The target is a tetratricopeptide repeat (TPR) protein from Runella slithyformis, or possibly one domain of it. The site spans neighbouring helices and their connecting loops, where acidic and polar side chains surround a lysine and a few hydrophobic residues.

Target sequence: MNSGQYVKAIESYLKAIKFKHDFHEAYYNMGVAYANLGQYENAIKSCQNAIDIKSDYHEAYNNMGVSYANLGQKGQALQCYLKSQALGGDAYNLACWYAVEGQKTEALRWLRQALDKQQISLTHLAQDADWDGLREDAEFKALVANY

Starting antibody Fv: VH: QVQLQQSDAELVKPGASVKISCKASGYSFTSYEMHWVKQKPEQGLEWIGYIRPSDGNTKYNEKFKGKATLTADKSSSTAYMQLNSLTSEDSAVYFCKMGSTSYWGQGTTLTVSS VL: DIVMTQSQKFMSTSLGNRVSVTCKASQNVDNLLAWFQQKPGQSPKTLIYSATNRFSGVPDRFTGSGSGTDFTLTINNVQSEDLAEYFCQQYYSVPFTFGGGTKLEIK

Structure prediction before any mutation:
């Protein structure tokens, strides 16, 4: 989806919200569209509006974390990822947070969970630059070999 | 062995620009942010910004927006910081640093003198 | 901006003593706090990350403690090579601000 398509998507979600104020999926999807446009503050606000309606909305927490990470708010990103995982969300972005911060033990702990729950494929893991620093690590190789 | 090798000291005139390099070895250059830090005598350390070499994404301390431009060359595993419109306030030692909490370069001394 | 305060600008001690360097954040930074050592004429090097974890090659006489806003670097059995300036830095949110530093002198 290109930038013009995201702008049109946001316009459509705004119209949907006008007719149904408690439409948490519209707020969430609007947050995703804002993030793809690089409008991370707006993405966070939209995800928060979705969470205000549905407090256990782990997808919204996860995407809010991505927007915080892109703003350089490392601590708030981690808090969002932890909350998403605690609510039943996937652990992959949490694992990536630790990997890019050089915290191998926690990175591999959460990667194991993501792989166990099939939240990330080996193909996508192999392509994700967040893990480039660990590809030759013996513990990383041993972990991945079990899947 | 992780090593961050910075370019040599610079002596420049006010109004000029300078480009400081930081060549990384001993780790996967694309896996970690490259941070830049300024140290003036008696004034401590200031965080300038970082670049993520995998995609070129940058974050700047607002104080240094317009002053500093961060780039990275994946093929040479080298990060660069360009400082523009130099004044005496830019005279400092500049460090590159691997990630938030890892290895530091040896520093590059910049002297801006008329 | 998160202000990092090291209220102790200078500390003096004797070989073998225990010293504590403090760092206070103006707001919560969780455990996203690092300690760096800078010896005279050298670049800084990392001692502690995540408030409490020793970086590779750091002697275990260096320990970090605290979370939230109050952090301490403790140096046990101070050695002559510990003559340095010590800085904290938060990496919770940009800009990743440093404390003002604490210079440790050995009598």
């Amino acid at each position: 989806m290109n930038s013009g398509q995201y702008v049109k998507a946001i316009e459509s979600y705004l119209k949907a919200i006008k007719f149904k104020h408690d439409f948490h999926e519209a707020y969430y999807n609007m947050g995703v569209a804002y993030a793809n446009l690089g409008q991370y503050e707006n993405a966070i606000k939209s995800c928060q509006n979705a969470i205000d309606i549905k407090s256990d909305y782990h997808e919204a927490y996860n995407n809010m974390g991505v927007s915080y990470a892109n703003l350089g708010q490392k601590g708030q990103a981690l808090q969002c990822y932890l909350k998403s995982q605690a609510l039943g969300g996937d652990a992959y972005n949490l694992a990536c947070w630790y990997a890019v911060e050089g915290q191998k033990t926690e990175a591999l702990r959460w990667l194991r969970q993501a792989l166990d729950k099939q939240q990330i494929s080996l193909t996508h893991l192999a392509q994700d630059a967040d893990w480039d620093g660990l590809r030759e690590d013996a513990e990383f190789k041993a972990l991945v070999a079990n899947y | 062995q992780v090593q961050l090798q910075q370019s040599d000291a610079e002596l420049v005139k006010p109004g000029a620009s300078v480009k400081i390099s930081c060549k990384a070895s001993g780790y996967s250059f694309t896996s970690y942010e490259m941070h830049w830090v300024k140290q003036k005598p008696e004034q401590g350390l200031e965080w300038i910004g970082y670049i993520r070499p995998s995609d070129g994404n940058t974050k700047y301390n607002e104080k240094f927006k317009g002053k500093a431009t961060l780039t990275a060359d994946k093929s040479s595993s080298t990060a660069y910081m360009q400082l523009n419109s130099l004044t005496s306030e830019d005279s400092a030692v500049y460090f590159c640093k691997m990630g938030s909490t890892s290895y530091w370069g040896q520093g590059t001394t910049l002297t801006v003198s008329s | 901006d998160i202000v990092m305060t090291q209220s102790q600008k200078f500390m003096s001690t004797s070989l073998g003593n225990r010293v504590s360097v403090t760092c206070k954040a103006s707001q919560n930074v969780d455990n996203l706090l690092a300690w760096f050592q800078q010896k005279p004429g050298q670049s800084p090097k990392t001692l502690i990350y995540s408030a409490t974890n020793r970086f590779s090659g750091v002697p275990d006489r260096f320990t970090g403690s605290g979370s939230g806003t109050d952090f301490t670097l403790t140096i046990n059995n101070v050695q002559s090579e510990d003559l340095a300036e010590y800085f904290c830095q938060q990496y919770y949110s940009v800009p990743f601000t440093f404390g003002g530093g604490t210079k440790l002198e050995i009598k």

All structures and binding outcomes here come from a model, and none has been measured. Heavy-chain residues carry the prefix H:, light-chain residues L:, and target residues none. Numbering runs sequentially along each chain and follows no antibody scheme. Each variant is compared with the baseline, the best design up to that point.

The first variant is H:S31→E, in CDR-H1. The serine rests against D132 and hydrogen-bonds to the backbone of G133. The substitution is predicted to destabilize the complex severely, and the model finds no reliable binding arrangement. Glutamate probably crowds this close approach while bringing negative charge toward an aspartate. The starting design remains the baseline.

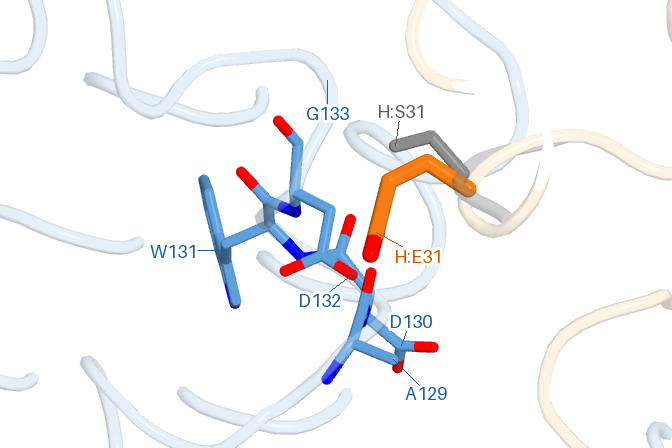
H:S31→E laid onto the earlier pose near D130, D132 and G133, with the old side chain gray, the new one orange and target residues blue. Each close-up shows one of several predicted models, with close polar atoms joined by dashes; the text counts only contacts that most of the models share.

In CDR-L1, L:N28→Q lengthens an amide side chain that only grazes Q79. Predicted binding is essentially unchanged. The glutamine makes no lasting contact, suggesting that this position lies at the margin of the interface, and it is not kept.

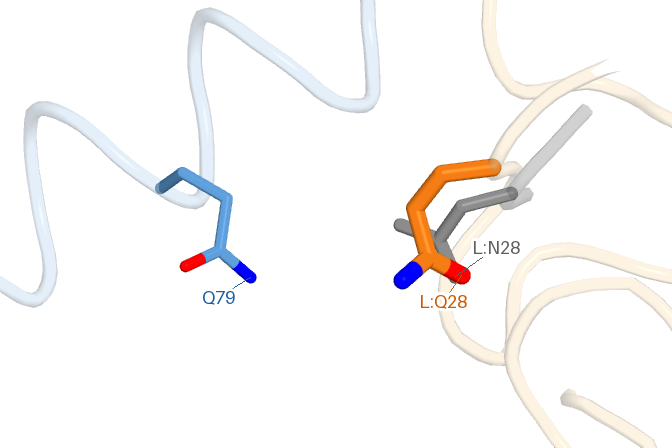
L:N28→Q beside Q79.

Further along that loop, L:L32→F replaces a leucine that lies against W97. By the model, this variant is far less likely to bind, and its placement is uncertain. Aromatic rings often pair well with tryptophan, but this space may suit only the smaller, more flexible leucine, which stays.

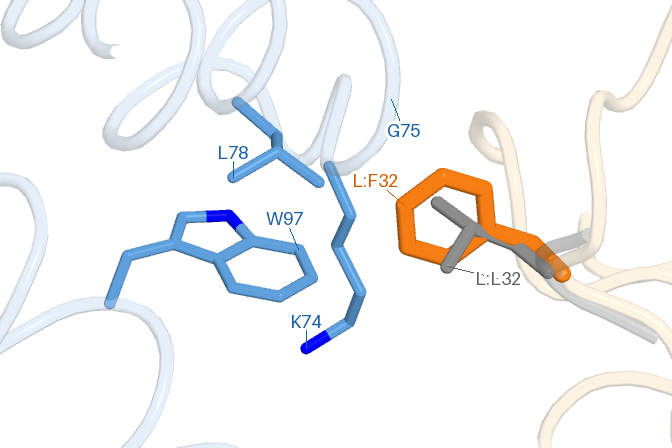
L:L32→F with K74, G75, L78 and W97.

The next variant combines L:Y91→N, L:Y92→K and L:S93→P in CDR-L3. L:Y91 brushes K74, E101 and Q103. L:Y92 forms backbone-to-backbone hydrogen bonds with K74 and G75, covers G75 and Q76, and hydrogen-bonds to Q79, while L:S93 touches and hydrogen-bonds to Q73. The set is predicted to impair binding greatly and is discarded. No dependable pose emerges. Removing the rings or constraining the backbone with proline could each disturb the loop, but their effects cannot be separated.

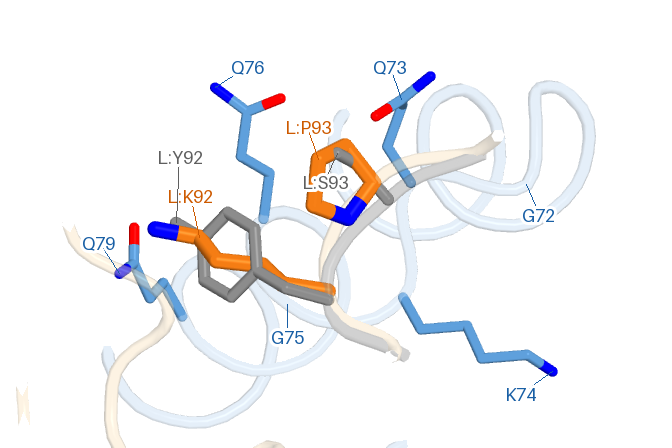
L:Y92→K and L:S93→P laid onto the earlier pose along G72 to Q76 and Q79.

Another variant joins H:S31→R, L:N28→S and L:S93→G, at positions that respectively meet D132 and G133, graze Q79, and bond to Q73. It is predicted to destabilize the complex strongly, so the baseline stands. The arginine lies against G133 and L134, L:S28 has no regular partner, and L:G93 skims G72 to K74. H:S28 also loses its contact with D132. The bulky arginine may displace CDR-H1, though this variant alone cannot establish that.

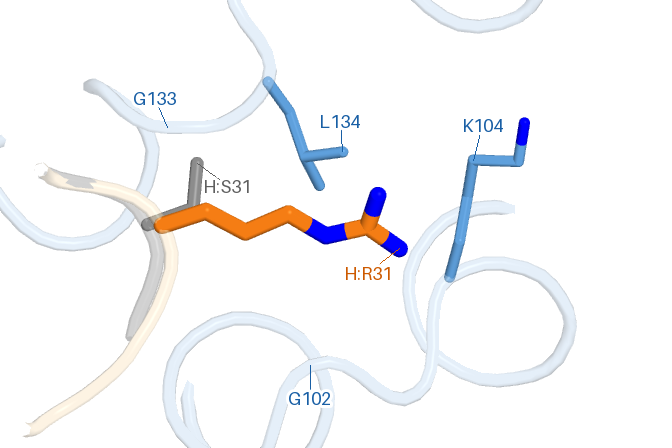
H:S31→R near G133 and L134, with the old binder laid onto the new pose.

L:Y92→L changes only the tyrosine that covers G75 and Q76 and bonds to Q79. The model makes this variant much less likely to bind and cannot place it with confidence. Glycine leaves an exposed patch on a helix, which a broad, flat ring plausibly covers better than a branched side chain. The tyrosine is retained.

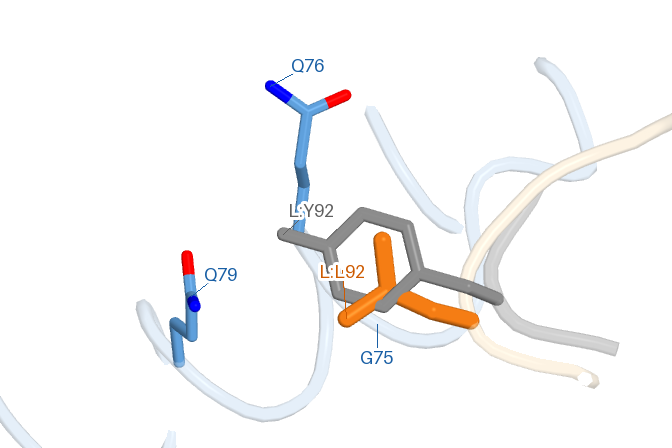
L:Y92→L with G75, Q76 and Q79.

Next, L:S93→G is made alone, removing the side chain that touches and hydrogen-bonds to Q73. It is predicted to improve binding and becomes the baseline. The glycine has only light contact with G72, Q73 and K74, so new contacts do not explain the gain. Its conformational freedom may ease the backbone pairing of its neighbours, L:Y92 with K74 and G75, and L:V94 with G72. The result also points to the other substitutions as the trouble in the earlier combination containing it.

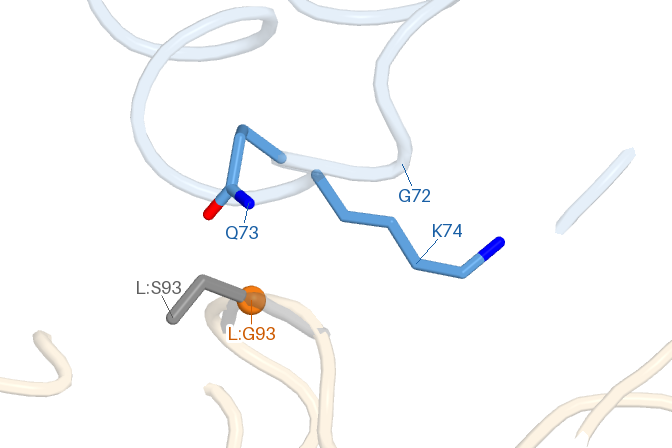
L:S93→G beside G72, Q73 and K74.

H:S28→G, L:Y49→H and L:N53→K then enter together. H:S28 in CDR-H1 lies against D132, the framework residue L:Y49 meets Q103, and L:N53 in CDR-L2 has no consistent partner. The combination is predicted to stabilize the complex, and all three are carried forward. The glycine brushes D132 and G133, the histidine keeps the Q103 contact, and the lysine just reaches Q103. H:S31 gains a hydrogen bond to the D130 backbone. CDR-H1 may be settling closer, but no single substitution can be credited.

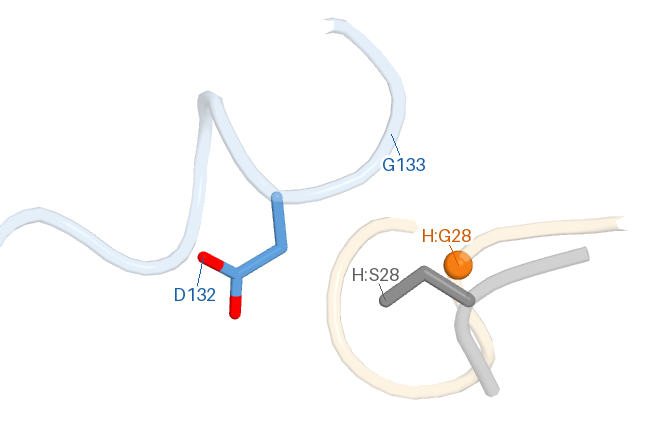
H:S28→G beside D132 and G133.

In CDR-H2, H:Y50→V removes a ring that makes glancing contact with A69 and G72. The variant is about as likely to bind as the baseline, by the model, and is not adopted. Valine falls short of the target, while H:K59 gains contact with G72. This tyrosine apparently contributes little.

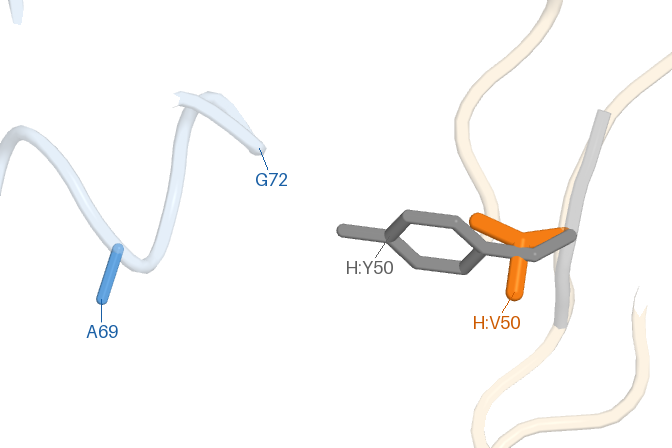
H:Y50→V near A69 and G72.

The following variant carries H:S31→Y, H:Y32→K and L:Y92→F. H:S31 touches D132 and bonds to the D130 and G133 backbones, H:Y32 rests on V100, and L:Y92 covers G75 and Q76 and bonds to Q79. Together they are predicted to impair binding severely, and none is kept. The model gives no trustworthy arrangement. Crowding at H:31 or a charge beside V100 could be responsible, so the phenylalanine cannot be judged on its own.

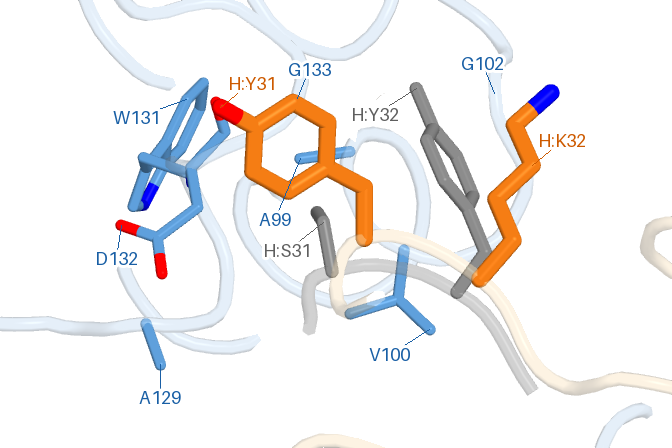
H:S31→Y and H:Y32→K near V100, A129, D132 and G133.

H:S100→D alters the CDR-H3 serine that hydrogen-bonds to E101. This substitution is predicted to destabilize the complex markedly and is set aside. The aspartate touches K74 and E101 and forms a salt bridge with the lysine, but its charge sits close to that of E101. With H:E33 already pairing with K74 and lying near E101, another carboxylate probably costs more in repulsion and lost hydration than the salt bridge returns.

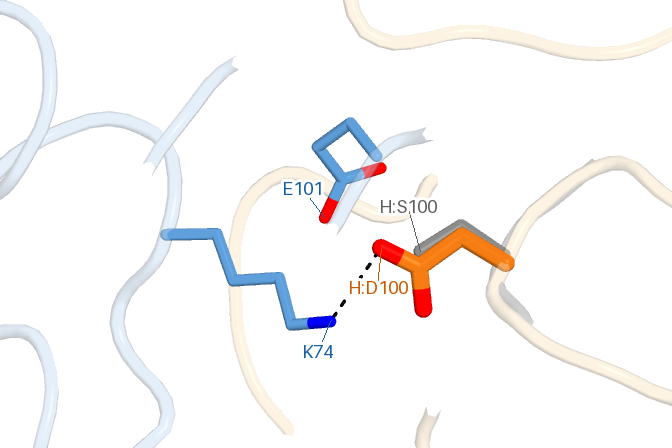
H:S100→D with K74 and E101.

H:G28→S, L:K53→N and L:G93→S restore three starting residues while leaving L:H49 in place. The outgoing residues lightly touch D132 and G133, Q103, and G72 to K74, respectively. By the model, the variant is less likely to bind, so the baseline holds. The serines regain contact with D132 and Q73, and the asparagine has no stable partner. Added contact therefore need not help, and the histidine alone does not appear to account for the gains so far.

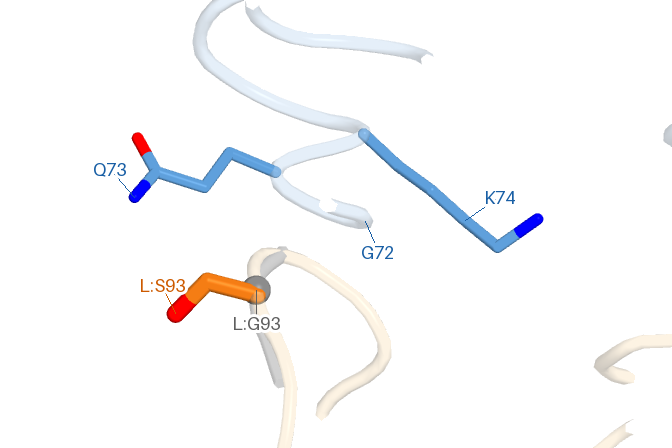
L:G93→S beside G72, Q73 and K74.

H:S31→G removes the side chain from the position that meets D132 and bonds to the D130 and G133 backbones. The model predicts improved binding, and this variant becomes the baseline. The glycine skims V100, A129, D130, D132 and G133, and the adjacent H:Y32 now also lies against G133. Space seems to matter more here than hydrogen bonding, which fits the poor predictions for the variants carrying glutamate, arginine or tyrosine at this position.

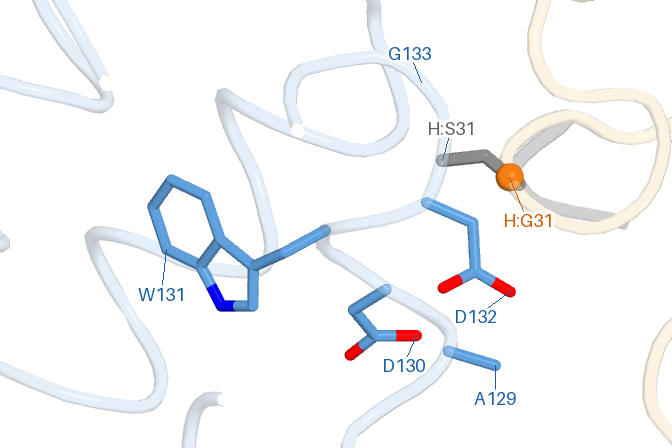
H:S31→G alongside A129 to G133.

L:Y92→W enlarges the ring that covers G75 and Q76, in a residue that also bonds to Q79. The predicted stability of the complex hardly moves, and tyrosine stays. Tryptophan preserves the ring contacts and the backbone bonds with K74 and G75, although the Q79 bond and the backbone bond between L:V94 and G72 are lost. Considered alongside leucine, this suggests that a broad aromatic surface matters more than the tyrosine hydroxyl.

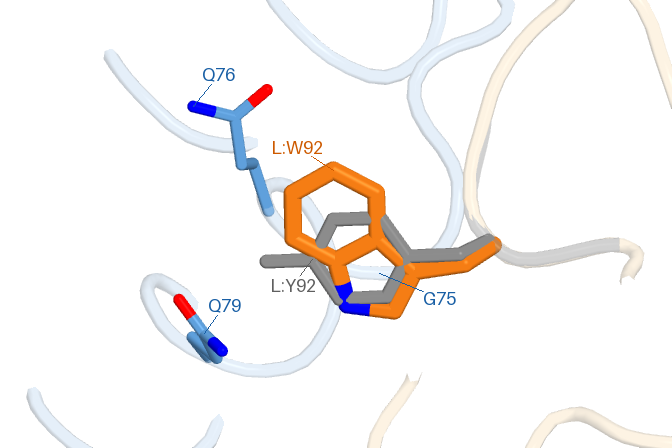
L:Y92→W with G75, Q76 and Q79.

H:Y32→D replaces the ring now lying across V100 and G133. The variant is far less likely to bind, by the model, which settles on no convincing pose. A short, charged side chain probably leaves this nonpolar patch uncovered and adds negative charge near the acidic E101 and D132. The baseline is unchanged.

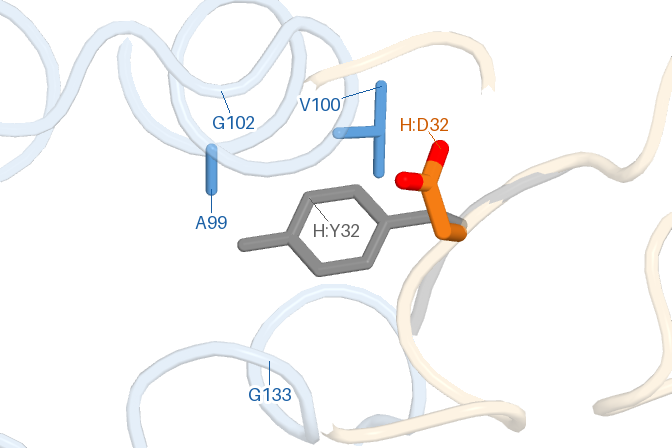
H:Y32→D laid onto the earlier pose near A99, V100, G102 and G133.

H:G28→R, H:Y32→N and L:Y91→H are combined next. The glycine brushes D132 and G133, H:Y32 covers V100 and G133, and L:Y91 grazes K74 and E101. A large impairment of binding is predicted, and the set is dropped. The arginine touches D132 and R135 and forms a salt bridge with E136, at the cost of approaching the like charge of R135. The asparagine hydrogen-bonds to the V100 backbone, L:H91 skims K74, and L:H49 loses Q103. Loss of the H:Y32 ring is a plausible contributor, though it is not isolated here.

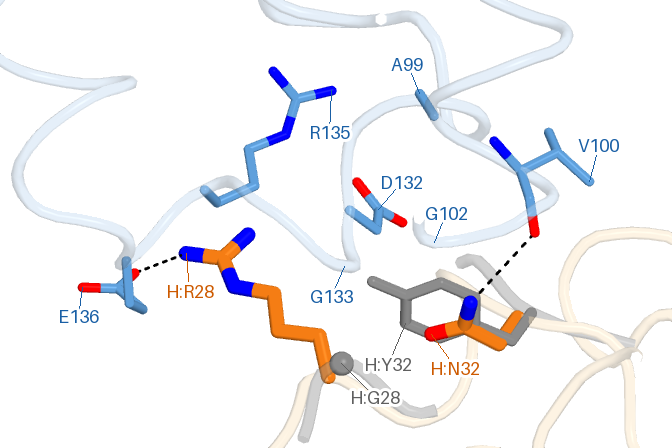
H:Y32→N and H:G28→R near V100, D132, G133, R135 and E136.

In CDR-L3, L:F96→I replaces a ring that rests against K74. The substitution is predicted to leave binding much as it was and is not retained. Isoleucine makes no persistent contact, but H:T30 gains packing against D132 and L:V94 gains a backbone hydrogen bond to Q73. These small adjustments may offset the missing ring.

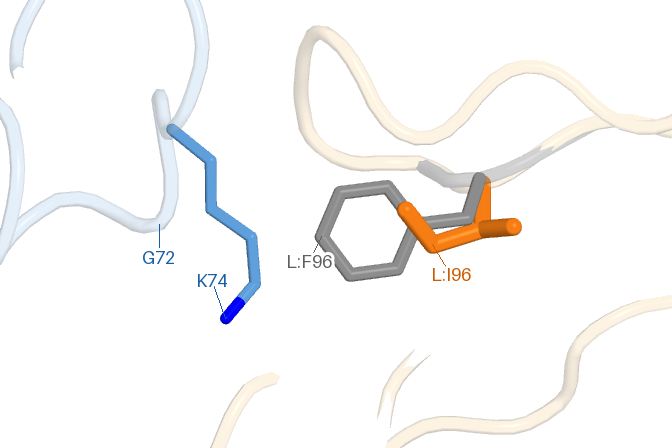
L:F96→I near G72 and K74.

The best design overall carries H:S28→G, H:S31→G, L:Y49→H, L:N53→K and L:S93→G. By the model, it is far more likely to bind than the starting design, and its interface is predicted with confidence.

Final sequence: VH: QVQLQQSDAELVKPGASVKISCKASGYGFTGYEMHWVKQKPEQGLEWIGYIRPSDGNTKYNEKFKGKATLTADKSSSTAYMQLNSLTSEDSAVYFCKMGSTSYWGQGTTLTVSS VL: DIVMTQSQKFMSTSLGNRVSVTCKASQNVDNLLAWFQQKPGQSPKTLIHSATKRFSGVPDRFTGSGSGTDFTLTINNVQSEDLAEYFCQQYYGVPFTFGGGTKLEIK

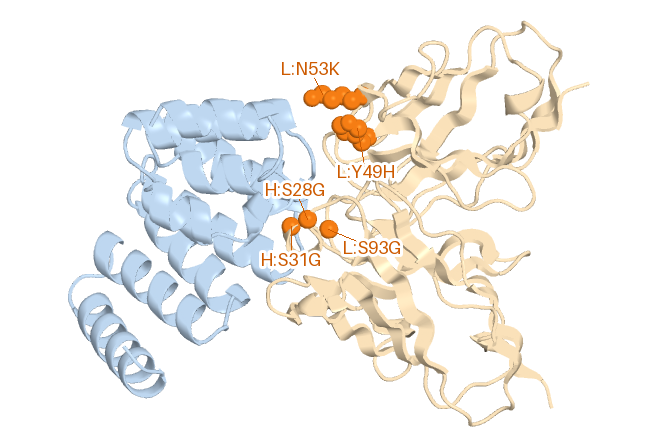
The whole final complex, with the target pale blue, the binder pale orange and side chains that differ from the start as orange spheres.

Against this target, the predictions favor a close fit between backbones, supported by well-placed nonpolar side chains. They favor a broad aromatic residue, tyrosine or tryptophan, at L:92 over G75 and Q76, tyrosine at H:32 over V100 and G133, and leucine at L:32 against K74 and W97. Glycine is preferred at H:31 and L:93, where the loops run close to the target, and the small, neutral serine at H:100 suits E101.

The modelled interface also includes the salt bridge between H:E33 and K74, backbone pairing of L:V94 with G72, and hydrogen bonds from H:T30 to D132, H:K59 to the N70 backbone, L:D30 to Q79 and L:S50 to Q103, although these positions were not varied. L:28, H:50 and L:96 tolerate the single substitutions tried there. The predictions argue against bulk at H:31 or L:32, against giving up the ring at H:32 or L:92, and against added negative charge near E101 or D132, even when it brings a new salt bridge.